Client: My target is a MogA/MoaB family molybdenum cofactor biosynthesis protein from Demequina: MSDELHDVLCSVITVSDRASRGERKDTSGKAIADALKSVGADVEHTVVSDGVDSVLGALRASTATGARVVITTGGTGIAPRDFTPEATASIIARPIPGIPEMLRRVSGESVPTAALSRGIAGVTGGPINAIIINLPGSLDSAKAGIETILPLLPHMLSQLDGGDH

The starting design is an 81-residue minibinder: GIEEILKKIDEEEEALIDKKEKRRKERAAELRERLKKTKKGSPESERAEEDLFLLGVSFILFYLQTKQEFAELREEVRKLQ

Co-folded model of the target and the binder:
């Protein structure tokens, strides 16, 4: 159980104008990366600015390197530069609406404004067929989010690989 | 001592770069095999060519960032003398 993502390449993308300029410490991205590493994952972590082009570029770079799991944090609210869901939607072939629904419910137990999150999740469908999941940007929400989805990832990867073929 | 710590930092840097380069080479080989099996100019072929390009750029950026981060780490360690 605690090594269920052994050597699975995971990409963590922090989406934040301030973090990308070094004006804010990226504690959320680190927390997500540490959680993935704790179950054996091989993690690459990048920080990019807000905006559709910036996020899409990071998502494409992650899939090009072969990442099986791509987790974003930030850019999911209703602020003017929050476009992570839109960038993510452009690369998703099959959305999984139950994941963001569950994430909003879990966060909503502590933070009533969790209802404002526009995060999405899904799979890319290509030859690699990667999982992409948007998490909110705050440290508490990112930690709760990764704890919520981490148990699902091995099962999702098994399904994507066909299990039996 | 500090020299032993710096040696460990050098070893960590080399291991990290080697692992990323091995992964890049394996992924590039996969993409080149896909190009052989796809029709030139098809969407599948164009995607594989784009992925090869991004793979290369991503490695260069990773390499440069890693060299900078480890240089900064060595500088911080040397300040402990």
């Amino acid at each position: 159980m605690s090594d269920e993502l052994h050597d699975v390449l995971c990409s963590v993308i922090t989406v934040s104008d301030r973090a990308s300029r070094g004006e804010r410490k990226d504690t959320s991205g680190k927390a997500i990366a540490d959680a993935l590493k704790s179950v054996g994952a091989d993690v690459e972590h990048t920080v990019v600015s807000d905006g559709v082009d910036s996020v899409l570029g990071a998502l494409r770079a992650s899939t090009a390197t072969g990442a099986r799991v791509v987790i974003t944090t930030g850019g999911t609210g209703i602020a003017p530069r929050d476009f992570t869901p839109e960038a993510t939607a452009s690369i998703i072939a099959r959305p999984i609406p139950g994941i963001p629904e569950m994430l909003r419910r879990v966060s909503g137990e502590s933070v009533p404004t969790a209802a404002l999150s526009r995060g999405i999740a899904g799979v890319t469908g290509g030859p690699i067929n990667a999982i992409i999941i948007n998490l909110p940007g705050s440290l508490d929400s990112a930690k709760a989010g990764i704890e919520t989805i981490l148990p699902l990832l091995p099962h999702m990867l098994s399904q994507l690989d066909g299990g039996d073929h | 001592g500090i020299e032993e710590i710096l040696k460990k930092i050098d070893e960590e840097e080399e291991a990290l770069i080697d692992k990323k380069e091995k992964r890049r080479k394996e992924r590039a080989a996969e993409l080149r095999e896909r190009l052989k099996k796809t029709k030139k100019g098809s969407p599948e072929s164009e995607r594989a060519e784009e992925d090869l390009f991004l793979l290369g750029v991503s490695f260069i950026l990773f390499y440069l960032q890693t060299k900078q981060e480890f240089a900064e780490l060595r500088e911080e360690v040397r300040k402990l003398q």

How does it sit?

Consultant: It has no reliably predicted position on the target. Every structure and binding effect here is computed, a judgment from a modelled interface rather than a measurement.

Client: What happens to binding when the binder carries R23A, D51S and K67M?

Consultant: It probably deteriorates. The swaps remove charges from the binder's first helix (Arg23) and second (Asp51, Lys67). Neither version docks convincingly, so contacts offer no explanation.

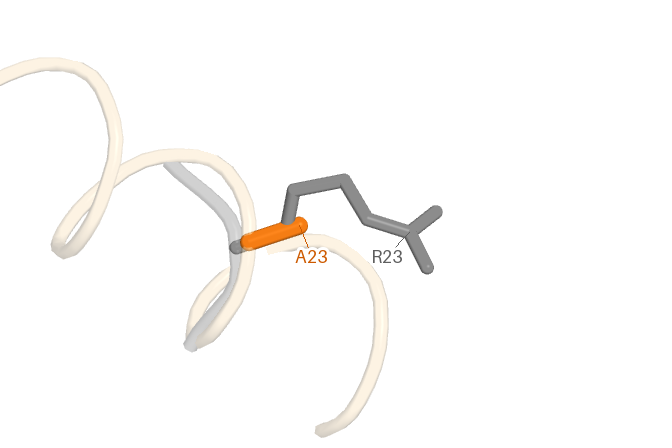
R23A, old binder overlaid on the new pose, with no target residue nearby; close-ups show old side chains gray, new ones orange and target residues blue. Each close-up shows one of several predicted models, with close polar atoms joined by dashes; only those that persist from model to model count as bonds in the text.

Client: Verdict on K20I, R27D and D51N?

Consultant: Predicted to be detrimental. The first helix loses two positive charges and the second an acid, but with placement still uncertain, I can't single out one swap.

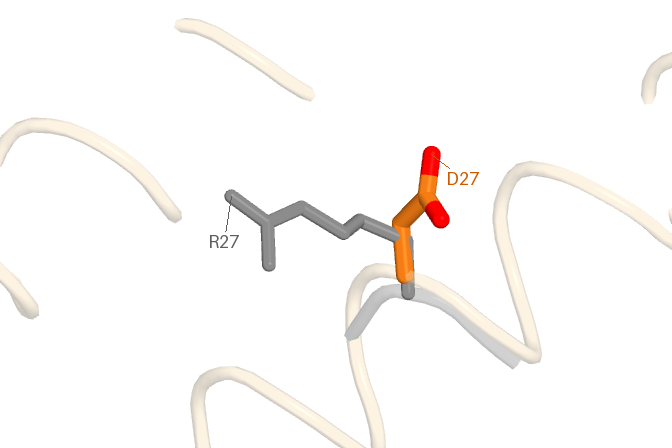
R27D, old binder overlaid on the new pose, with no target residue nearby.

Client: I need something at least as good as the parent sequence, the best so far. Does L55F clear that bar?

Consultant: No, it is predicted to fall short. A bulkier hydrophobic residue on the second helix leaves the pose unresolved.

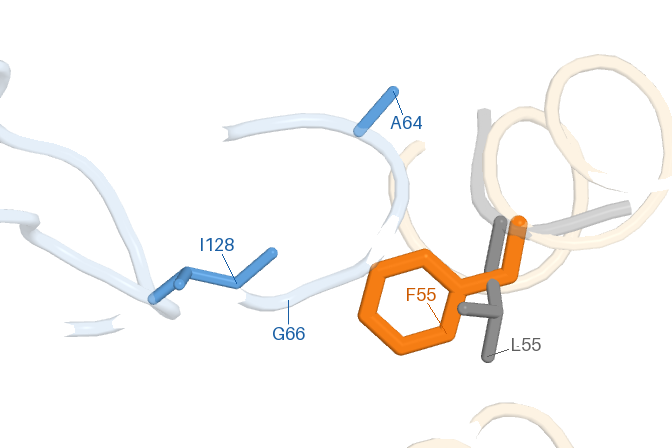
L55F, old binder overlaid on the new pose, near target Ala64, Gly66 and Ile128.

Client: Does R27Q improve recognition of the target?

Consultant: No, modelled recognition worsens. Glutamine keeps polarity but drops the charge; neither version gives dependable contacts to compare.

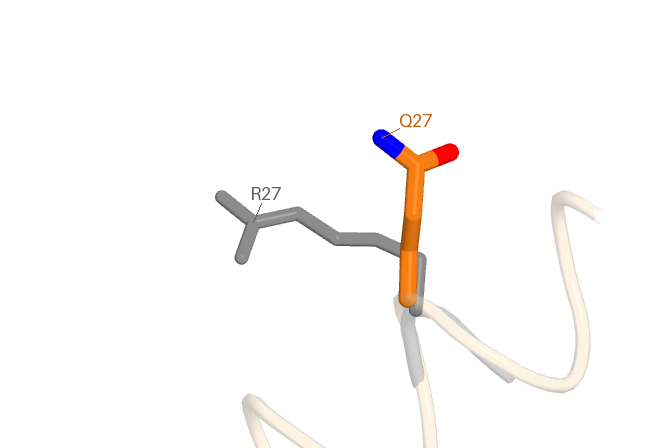
R27Q, old binder overlaid on the new pose, with no target residue nearby.

Client: How does binding shift, if at all, with F62N?

Consultant: It shifts sharply upward in the prediction. A defined pose emerges, with Asn62 on the binder's second helix resting against Glu44 on a target strand. A small amide plausibly suits that charged surface better than an oily ring. This becomes the parent sequence.

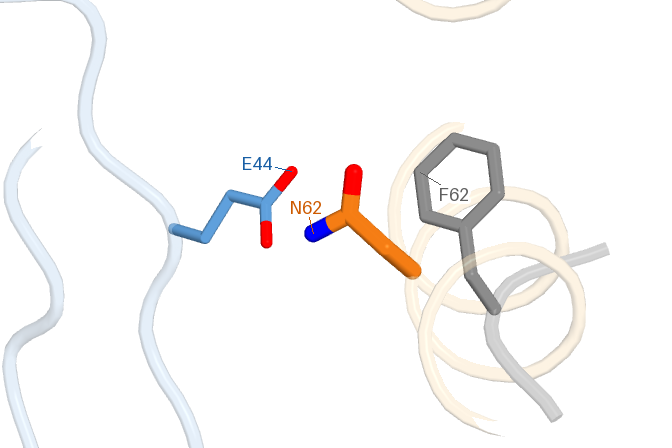
F62N beside target Glu44.

Client: What happens with D51R?

Consultant: Binding probably deteriorates badly. Binder Asp51 lies against Ala64 on the target's helix; with arginine, the pose becomes uncertain. A long, positive side chain may fit poorly there.

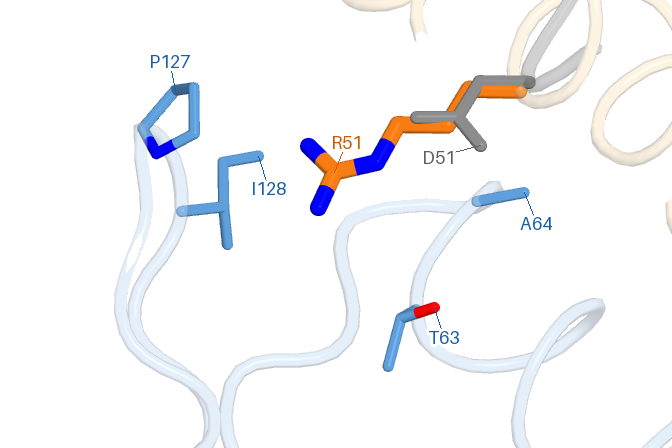
D51R, overlaid on the earlier pose, near target Thr63, Ala64, Pro127 and Ile128.

Client: Your verdict on K19F?

Consultant: Detrimental, by prediction. Lys19, on the binder's first helix, forms a salt bridge with target Asp7. Phenylalanine instead leans on target Asp42 and cannot pair with either acid's charge, which likely explains the decline.

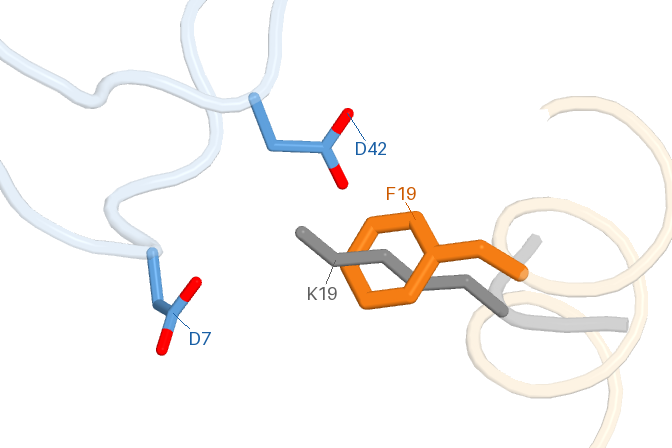
K19F with target Asp7 and Asp42.

Client: Does a design with K19R, E50K and D51H at least match the parent sequence?

Consultant: No, it is expected to fall far short, and it loses its defined pose. In the parent sequence, Lys19 pairs with target Asp7, Glu50 grazes target Arg60 and Asp51 touches target Ala64. Lys50 might repel that arginine, but the swaps' effects can't be separated.

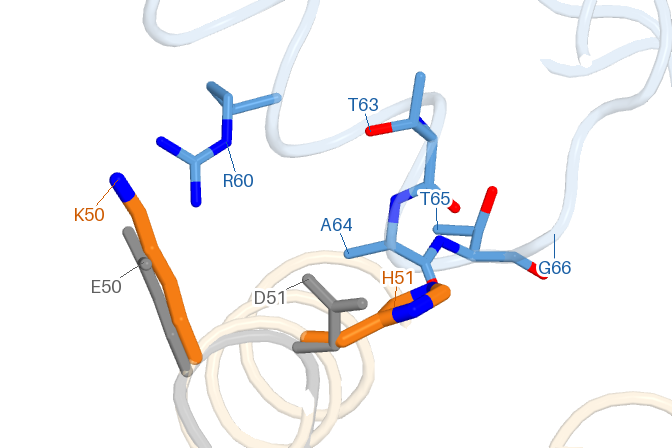
D51H and E50K, overlaid on the earlier pose, near target Arg60, Ala64 and Thr65.

Client: Is recognition better with L54R?

Consultant: No, it is predicted to be much worse. Binder Leu54 covers Arg60, Ala61 and Ala64 on the target's helix, and with arginine no clear docking remains. I suspect a positive charge is unwelcome beside Arg60 and two small nonpolar side chains.

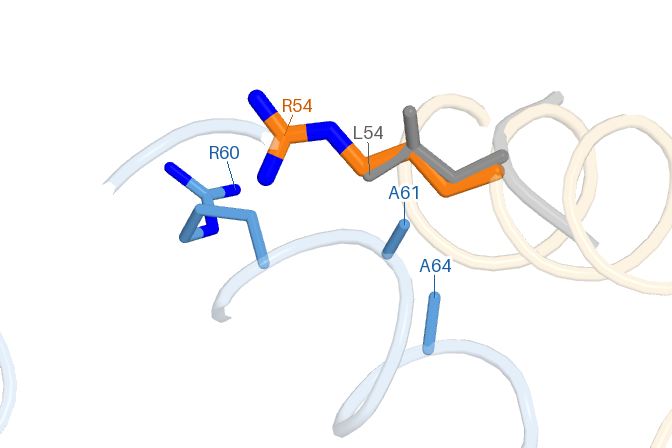
L54R, overlaid on the earlier pose, with target Arg60, Ala61 and Ala64.

Client: Which way does R23Y move binding?

Consultant: Steeply downward, as modelled. Binder Arg23 lies against target Leu9 and Asp42, forming a salt bridge with the latter. Tyrosine offers bulk without the charge, perhaps why the pose becomes unreliable.

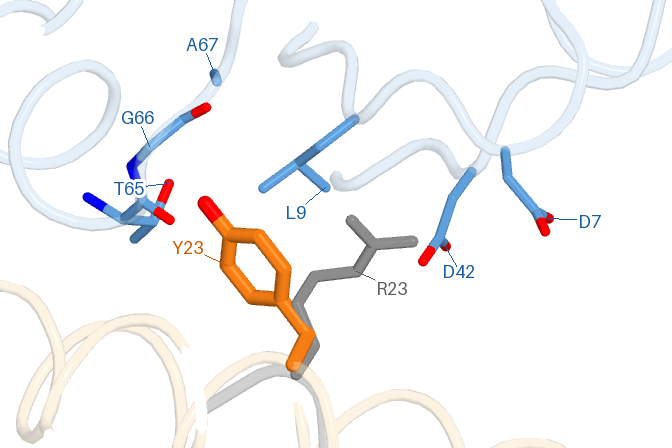
R23Y, overlaid on the earlier pose, near target Asp7, Leu9 and Asp42.

Client: What happens with R34V, L54M and S58F together?

Consultant: Binding probably weakens. Val34 loses Arg34's contact with Pro127 in a target loop. Met54 keeps target Arg60 but trades both alanines for Gly57. Phe58 presses on target Gly57 and Ala61, where serine only brushed Ala61 and Thr65. Binder Lys20 and Arg23 gain salt bridges to target Glu44, while the binder's 19, 23 and 62 lose contacts with Asp7, Asp42 and Glu44, respectively. No single swap can be blamed.

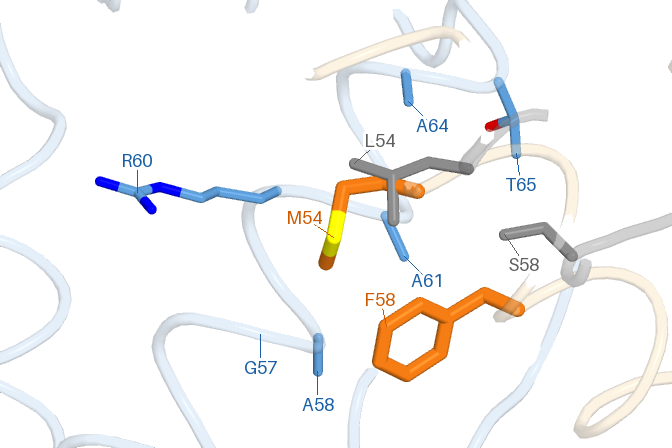
L54M and S58F along the target helix, including Gly57, Arg60, Ala61 and Ala64.

Client: Verdict on I2V, N62Q and Q68M?

Consultant: Predicted to be beneficial, so all three enter the parent sequence. Binder Gln62 still rests on target Glu44 and, being longer than asparagine, also reaches the backbone of target His45 with a hydrogen bond. Positions 2 and 68 have no persistent target contact before or after. Gln62 is a plausible cause, though it isn't isolated.

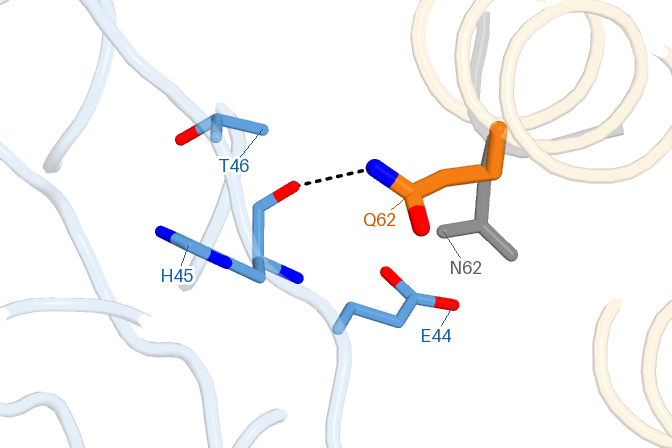
N62Q with target Glu44, His45 and Thr46.

Client: Does E69Y hold level with that parent sequence?

Consultant: No, it falls far below in the prediction. Neither residue at this second-helix position steadily touches the target, and binder Lys20 even gains a salt bridge to target Glu44. The contacts don't explain the drop.

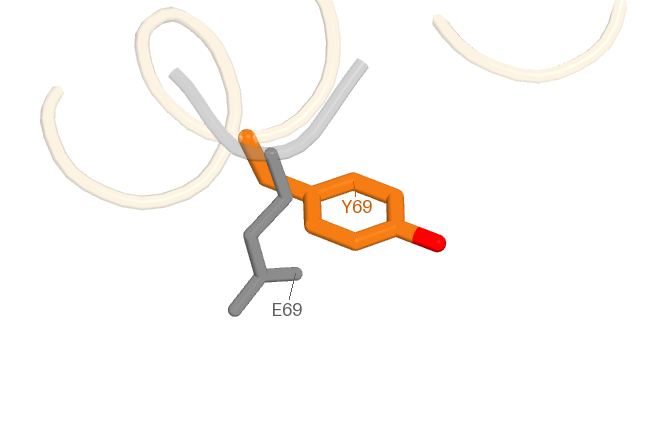
E69Y, with no target residue nearby.

Client: Do S58A, E69Y and E72Q together improve recognition?

Consultant: No, computed recognition worsens greatly. Binder Ser58 skims target Glu44 and Thr65; alanine, lacking the hydroxyl, skims only Thr65. Binder positions 69 and 72 make no lasting contact, and the Lys20 bridge to target Glu44 reappears. E69Y fares badly alone, so Ala58 need not be responsible.

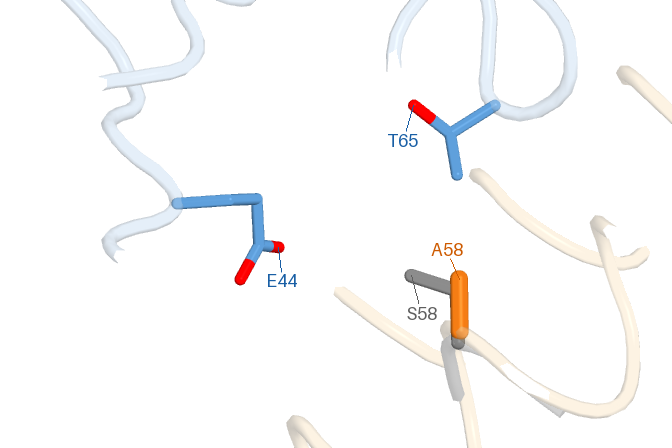
S58A near target Glu44 and Thr65.

Client: How does binding shift with E72Q alone?

Consultant: Far downward, by prediction. Binder Glu72 has no stable target contact, yet neutralizing it leaves the docking uncertain. An indirect effect on the binder's helices is conceivable, but the contacts don't say.

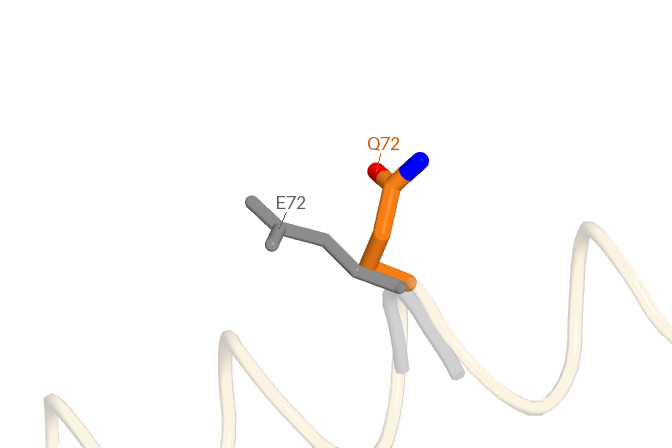
E72Q, overlaid on the earlier pose, with no target residue nearby.

Client: What does L16E do to binding?

Consultant: It probably weakens it. Neither residue consistently reaches the target, although binder Lys19 gains a salt bridge to target Asp42. Leu16, on the first helix, may support the binder's own packing, which a charge could disturb.

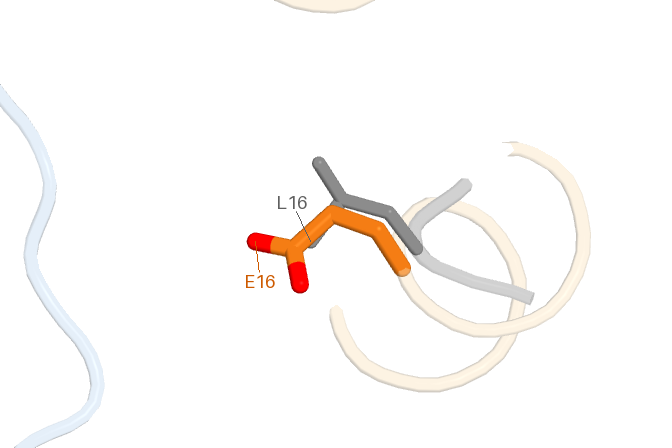
L16E, with no target residue nearby.

Client: And the verdict on L54F?

Consultant: Highly beneficial, as modelled, and it joins the parent sequence. Leucine touches target Arg60, Ala61 and Ala64; phenylalanine packs against Arg60 alone, and an aromatic face can pair well with arginine's flat, charged tip.

The first helix also changes partners. Binder Lys19 moves its salt bridge from target Asp7 to Asp42, and Lys20 and Arg23 gain bridges to target Glu44. Arg23 loses its packing against target Asp42, and Arg27 its hydrogen bond to the target's Thr63 backbone. Those new bridges also appear in weaker designs, so the gain may depend on the ring and the rearrangement together.

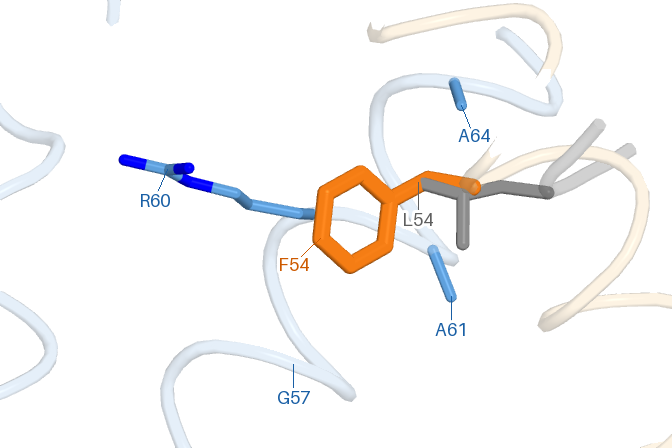
L54F with target Gly57, Arg60, Ala61 and Ala64.

Client: With Phe54 in place, does E72Q match the parent sequence?

Consultant: No, it is again predicted to fall far short. Binder Glu72 still has no regular target partner, and glutamine again unsettles the pose, for reasons the contacts don't reveal.

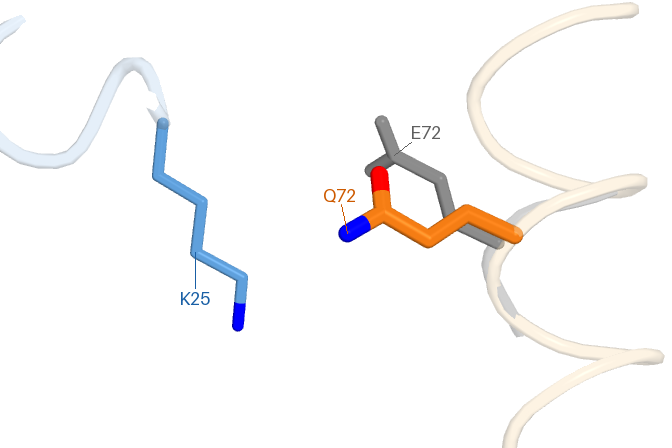
E72Q, overlaid on the earlier pose, near target Lys25.

Client: Which design is best overall?

Consultant: The one carrying I2V, L54F, F62Q and Q68M. It has a confidently modelled interface and far better predicted binding than the start: GVEEILKKIDEEEEALIDKKEKRRKERAAELRERLKKTKKGSPESERAEEDLFFLGVSFILQYLQTKMEFAELREEVRKLQ

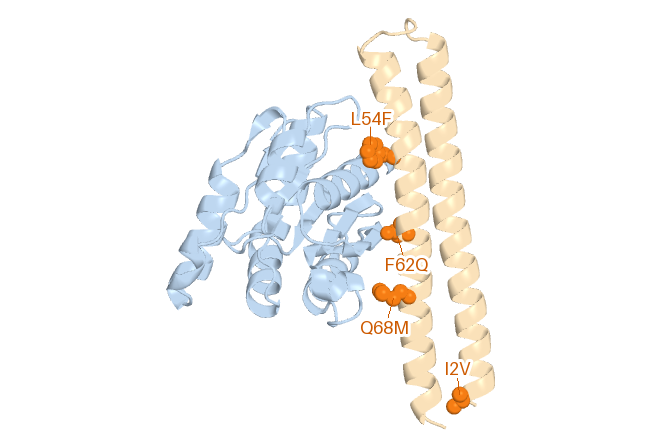
The final complex, target pale blue and binder pale orange, with side chains that differ from the start as orange spheres.

Client: What does this target want from a binder?

Consultant: The predictions favor positive side chains on the binder's first helix facing the target's acidic strand. Lys19 and Arg23 pair with Asp42, and Lys20, Arg23 and Arg24 with Glu44. Binder Arg27 hydrogen-bonds to the target's Ala64 backbone and lies against Thr65 and Ile128, while binder Arg34 rests on Pro127.

Against the target's helix, they favor an aromatic ring at binder position 54 on Arg60, with Glu50 pairing with the same arginine. Binder Leu55 covers Ala64 and Thr65, and Ser58 hydrogen-bonds to Thr65. Position 62 favors an amide: glutamine packs on target Glu44 and hydrogen-bonds to Thr46 and the His45 backbone, flanked by binder Leu61 and Gln65, which both touch Thr46.

The predictions disfavor the aromatic residues tried at binder positions 19, 23 and 62, arginine at 51 or 54, and glutamate at 16. They also favor keeping Glu69 and Glu72, though neither steadily touches the target.